# A minibinder at the helical face of an anti-sigma factor antagonist

A serine stands where a loop turns into a helix on the target, an anti-sigma factor antagonist from Actinomycetota. It offers both its hydroxyl and its backbone for hydrogen bonding, and a 65-residue minibinder is modelled over it and the neighbouring helices. All structures and outcomes described here are computed predictions, not laboratory measurements.

Target sequence: MKRACDANITLVTADKHLRIDLRTEQDRVVLALHGELDLVGAPLLQSEIESAPVEAAPLIVLDLEDLQFIDSSGLRVILSTHERARERGQGFALTRGSHQVQRLLSIAGVSGHLQILGSPDELLAPGQKG

Starting binder sequence: QIELDDGLLHLFRKYFKGKHYYFFFDLKEFNFLLRIYDEDGNIISTAPLSDEEFNEFIASFREEQ

Co-folded model of the target and the binder:
């Protein structure tokens, strides 16, 4: 049974997996990821991405600053989200994350396909969507 | 209609034991895909990869460091 907390930031678990803090701004939605984006965390992120505030935003930003770990399950969610955003005419961007996360994205060949921001509030140049 | 070649996002490639391994993300099926070529450039196989299989390849590349 769902609880009536849909208007607030969704917290999945704070003990050892993924916690997602969502904030909606005028020109974007920012999802700040804390913990591990793995087999357990990836479905949680997918669920948040499918929420109405995220689907309605002109730009989706995943803030990886506090992400401790990511694997192929997380990469698949990121890449599928990128393609779905492109299809909807939404922008999609990440922040860099830790050195460990950046290195994984680079080794997996993912970072070259994605817009990377220096901070979650960085402005995008006109015409650089998708 | 164009099939896998139009909907594939190239991620990286690796040369190993005389073969070229090309890793893609399939933008239509949302899965990872491996295509293997021989030294002459002929396709030996094309098959999707599970998340776990892809993860194993990524882990092996980190060990080469």

That serine is target S72, and binder F32, D51, F54 and N55 gather around it. Binder F25, L27 and F30 follow the same target helix from R76 to R84. The binder's first strand meets target A108, G109 and H113, while the later turns of its helix reach I107. Each round is compared with the baseline, the best design so far.

## Round 1: D51G

Following mutation of D to G at position 51, predicted binding is essentially unaltered. In the binder's helix, D51 forms a salt bridge with target R76 and rests against S72, S73 and R76. Glycine keeps only the backbone hydrogen bond to S72. Elsewhere, binder R62 gains contact with target I107, while binder F32 and N55 lose their packing against L75 and S72, respectively. The salt bridge appears dispensable, and the starting design remains the baseline.

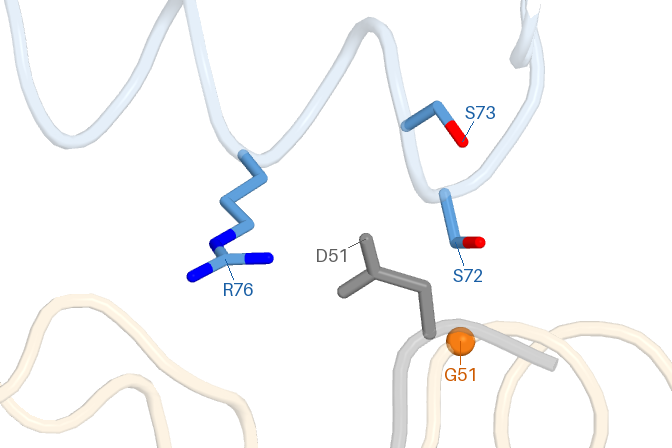
D to G at position 51, with the old side chain gray, the new residue orange and target S72, S73 and R76 blue. Throughout, dashed lines are the polar contacts of just the one model drawn; a bond that most other predictions lack is treated as absent in the text.

## Round 2: F30V, F54Q and I58A

With F to V at position 30, F to Q at position 54 and I to A at position 58, predicted binding is far worse. In the baseline, binder F30 covers target S80, E83 and R84, F54 meets S72 and A108, and I58 meets I107 and A108. The variant cannot be placed reliably. Lost nonpolar bulk is a plausible cause, though no single mutation can be blamed.

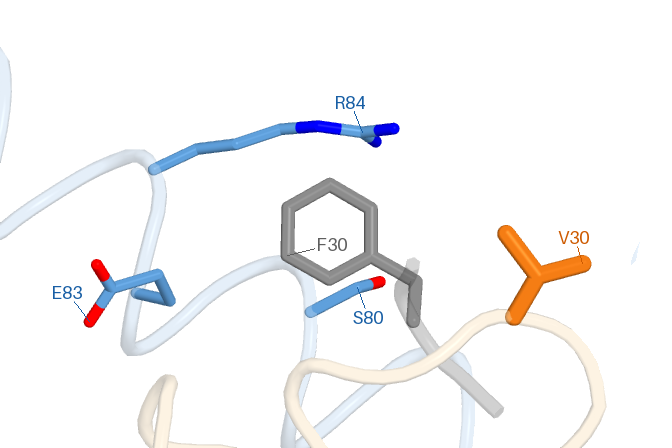
F to V at position 30, overlaid on the earlier pose, with target S80, E83 and R84.

## Round 3: F25M

Changing F to M at position 25 hurts predicted binding. From the binder's second strand, F25 lies across target R76, L79 and S80. With methionine, the arrangement of the complex becomes uncertain. Both residues are hydrophobic, so a flexible chain may be a poor substitute for a flat ring here.

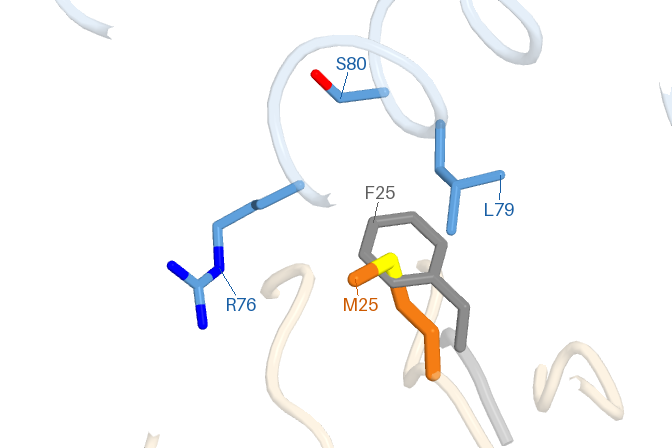
F to M at position 25, with target R76, L79 and S80.

## Round 4: L11Q, F12D and F30Y

With L to Q at position 11, F to D at position 12 and F to Y at position 30, modelled engagement of the target wanes sharply. Binder L11 and F12 ordinarily cover target G109 and A108, small residues that let large hydrophobic groups approach closely. No dependable pose emerges for the variant. Burying polar replacements could be costly, but that effect is inseparable from adding a hydroxyl at position 30, near target S80, E83 and R84.

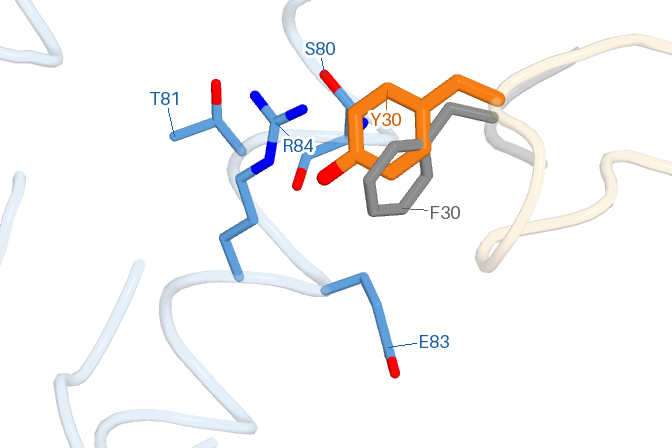
F to Y at position 30, overlaid on the earlier pose, with target S80, T81, E83 and R84.

## Round 5: L9I

The model indicates that L to I at position 9 greatly weakens the interface. Binder L9 leans on target H113, next to the backbone hydrogen bond from binder H10. Isoleucine has the same volume but branches closer to the backbone, which may disturb this fit. The variant's placement is too uncertain to confirm that explanation.

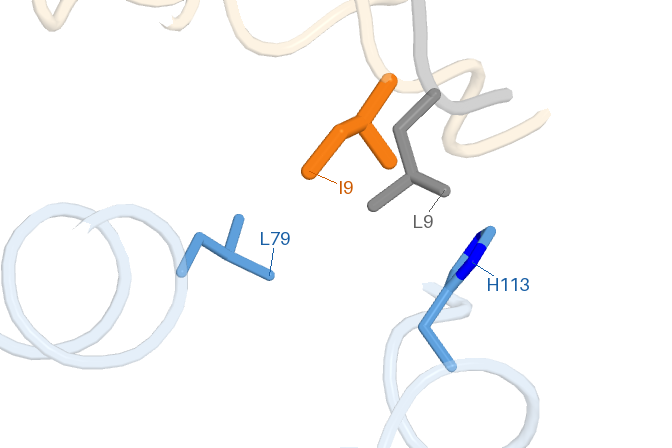
L to I at position 9, with target L79 and H113.

## Round 6: L9F, F12M and D51E

Following L to F at position 9, F to M at position 12 and D to E at position 51, predicted binding is greatly reduced. These mutations reshape the side chains facing target H113, A108 and R76, respectively, and leave no trustworthy complex. Since position 51 tolerates glycine, suspicion falls on the first strand, although the longer glutamate could bring its own penalty.

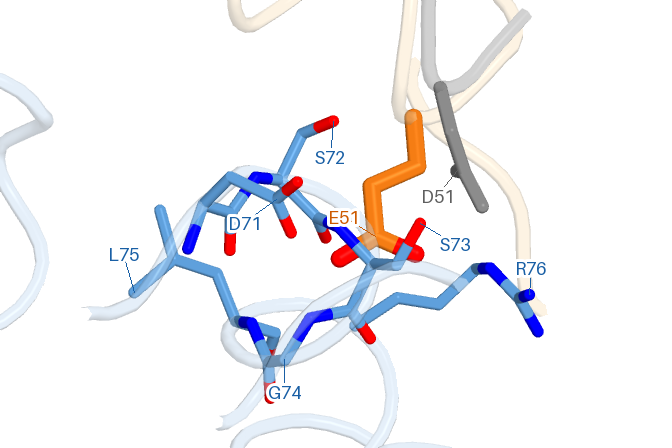
D to E at position 51, overlaid on the earlier pose, with target D71 through R76.

## Round 7: L9I, F30W and F54D

Under L to I at position 9, F to W at position 30 and F to D at position 54, computed binding is far worse. The new contacts are unresolved. Tryptophan enlarges the ring facing target S80, E83 and R84, and aspartate introduces charge near S72 and A108. The mutation facing H113 is already very damaging alone, so little can be inferred about the others.

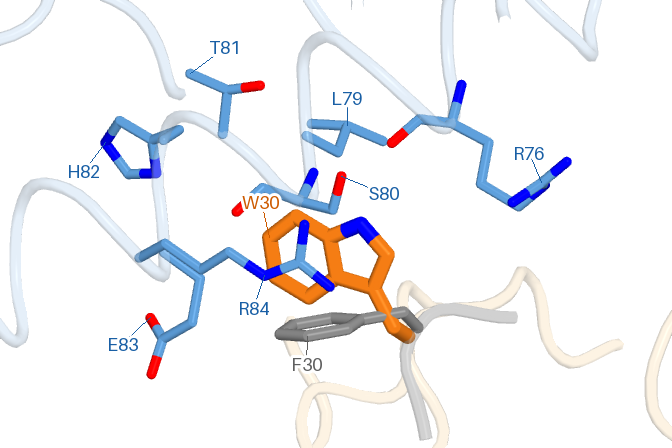
F to W at position 30, overlaid on the earlier pose, with target R76 and L79 through R84.

## Round 8: F54K

Changing F to K at position 54 severely hurts predicted binding. Binder F54 spans target S72 and A108, whereas the lysine variant has no well-defined position on the target. This spot probably favors a nonpolar ring over a charge that must shed water to fit. The starting design is still the baseline.

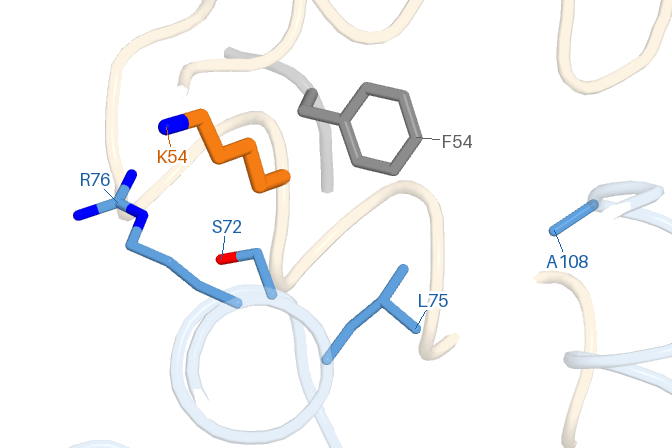
F to K at position 54, with target S72, L75, R76 and A108.

## Round 9: Q65L

With Q to L at position 65, predicted engagement persists about unchanged. The binder's last residue trades a hydrogen bond to target R103 for nonpolar contact with I107, which binder R62 now touches too. The exchange may balance out, or the terminus may contribute little. The mutation is not kept.

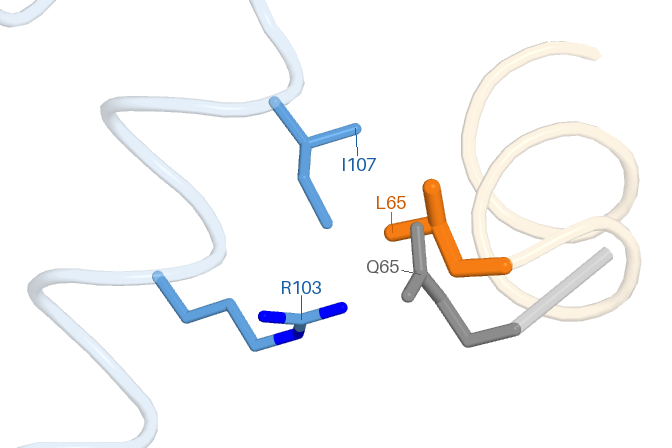
Q to L at position 65, with target R103 and I107.

## Round 10: F61H

The model indicates that F to H at position 61 greatly strengthens the interface. Both rings reach from the binder's helix to target I107. Binder I58 leaves I107 as R62 meets it, but that R62 contact also arises in rounds 1 and 9 without benefit. A smaller, more polar ring may suit this spot, although the contacts do not explain so large a gain. This variant becomes the baseline.

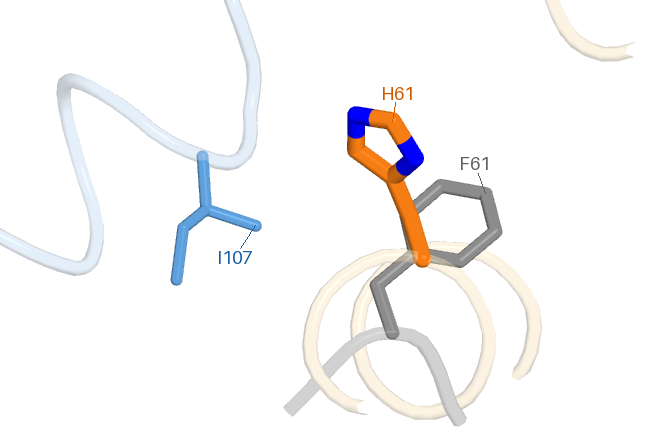
F to H at position 61, with target I107.

## Round 11: N55D, F57Y and R62A

Following N to D at position 55, F to Y at position 57 and R to A at position 62, predicted binding is enhanced. In the baseline, binder N55 already hydrogen bonds to the backbone and side chain of target S72. D55 keeps these bonds and adds one through its own backbone, despite lying near the similarly negative target D71. Aspartate often suits the start of a helix, which may offset that repulsion.

Binder position 57 makes no persistent target contact with either ring, and A62 touches I107 as arginine does. Credit belongs to the set, and all three helix mutations join H61 in the baseline.

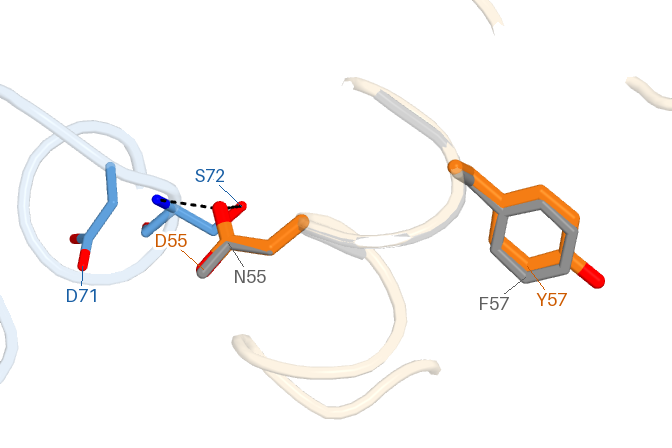
N to D at position 55 and F to Y at position 57, with target D71 and S72.

## Round 12: I2M, L11M and F25I

Under I to M at position 2, L to M at position 11 and F to I at position 25, expected binding is far worse. In the baseline, binder I2 touches target H82, L11 covers G109, and F25 spans R76, L79 and S80. The variant yields no convincing arrangement. Losing the ring may matter, as in round 3, but either methionine could contribute.

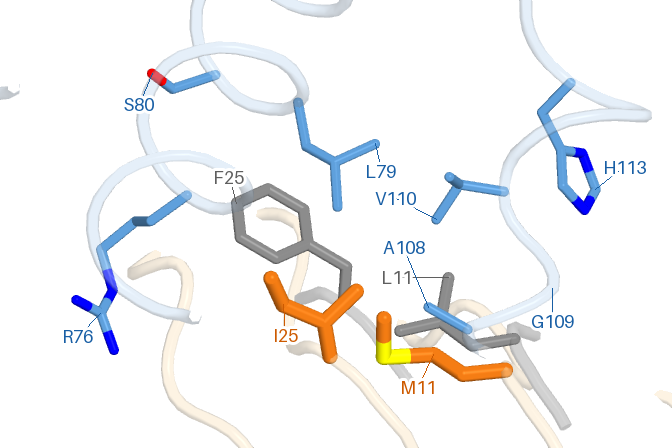
L to M at position 11 and F to I at position 25, with target residues including R76, L79, S80 and G109.

## Round 13: Y15E

Changing Y to E at position 15 is roughly neutral for predicted binding. Neither residue at this first-strand position stays in contact with the target, which probably explains why a new charge is tolerated. The baseline keeps tyrosine.

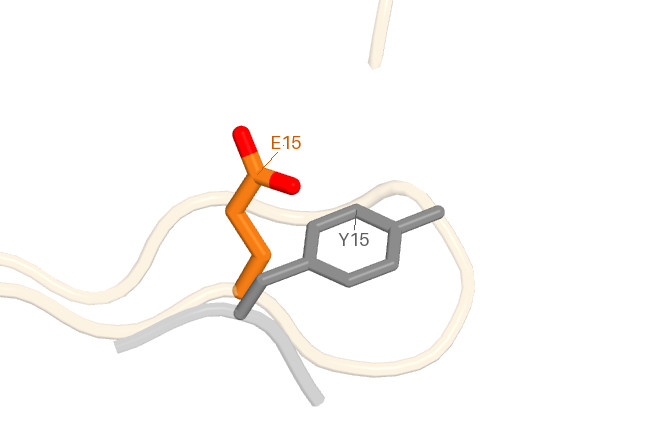
Y to E at position 15, with no target residue near enough to show.

## Round 14: F25Y

With F to Y at position 25, modelled engagement wanes. The ring still covers target R76, L79 and S80, and gains a hydrogen bond to the R76 backbone. Meanwhile, binder D55 loses the bond from its own backbone to target S72. Accommodating the hydroxyl may shift the binder, or cost more in lost hydration than the new bond repays. Phenylalanine stays.

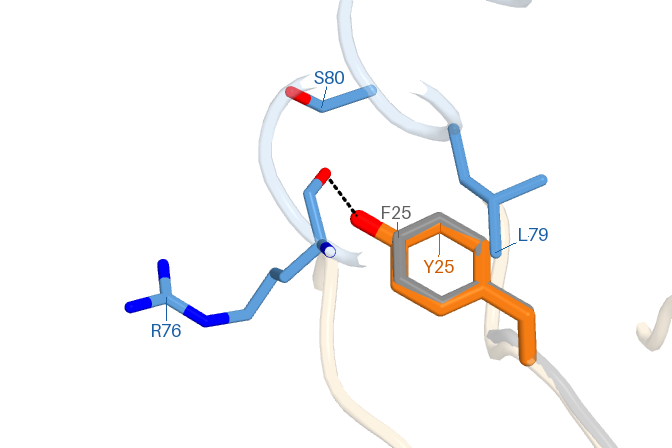
F to Y at position 25, with target R76, L79 and S80.

## Round 15: F12T, F32W and D55N

The model indicates that F to T at position 12, F to W at position 32 and D to N at position 55 together greatly weaken the interface. Binder T12 only grazes target I107 and A108, where F12 sits against A108. On the third strand, W32 retains contact with target S72, L75 and R76 and adds L79, while binder F25 loses S80. N55 removes the repulsion with target D71 and touches it, but its own backbone no longer bonds to S72. Poorer coverage of A108 and crowding by tryptophan are possible causes, neither tested alone.

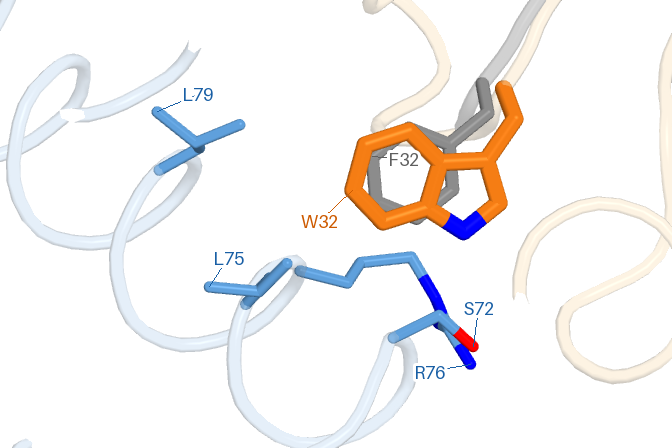
F to W at position 32, with target S72, L75, R76 and L79.

## Round 16: Q1K

Following mutation of Q to K at position 1, predicted binding is essentially unaltered. The binder's first residue makes no lasting target contact in either form, so the added charge apparently finds no partner. The baseline keeps glutamine.

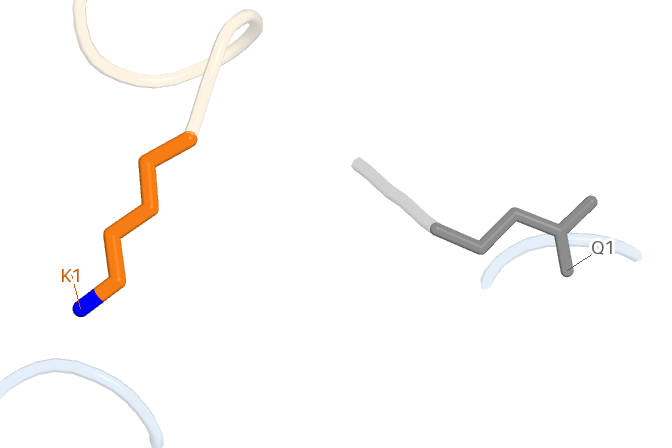
Q to K at position 1, with the old binder overlaid on the new pose and no target residue near enough to show.

## The final design

The best design is that of round 11, with far better predicted binding than the start and a confidently modelled interface. It carries N to D at position 55, F to Y at position 57, F to H at position 61 and R to A at position 62.

Final binder sequence: QIELDDGLLHLFRKYFKGKHYYFFFDLKEFNFLLRIYDEDGNIISTAPLSDEEFDEYIASHAEEQ

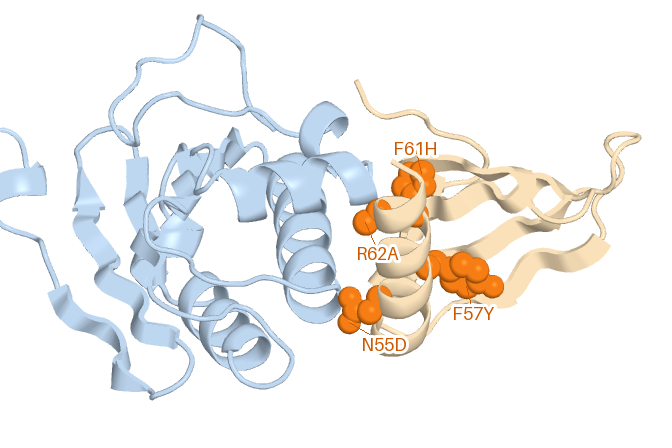
The final complex, with the target pale blue, the binder pale orange and side chains that differ from the start as orange spheres.

## What this target wants from a binder

The predictions favor a precisely shaped hydrophobic face. Single mutations support leucine at binder position 9 against target H113, phenylalanine at 25 across R76, L79 and S80, and phenylalanine at 54 beside S72. Binder L11, F12, F30 and F32 extend this face, though they are tested only in combinations.

Along the binder's helix, the predictions favor histidine at 61 against target I107 and, as a set, D55, Y57 and A62, with the aspartate hydrogen bonding to target S72. The salt bridge from position 51 appears optional, and positions 1, 15 and 65 tolerate the replacements tried.

The predictions disfavor isoleucine at 9, lysine at 54, and either removing the ring or adding a hydroxyl at 25. On this surface, neither a chemically similar side chain nor an extra hydrogen bond is enough to preserve the modelled fit.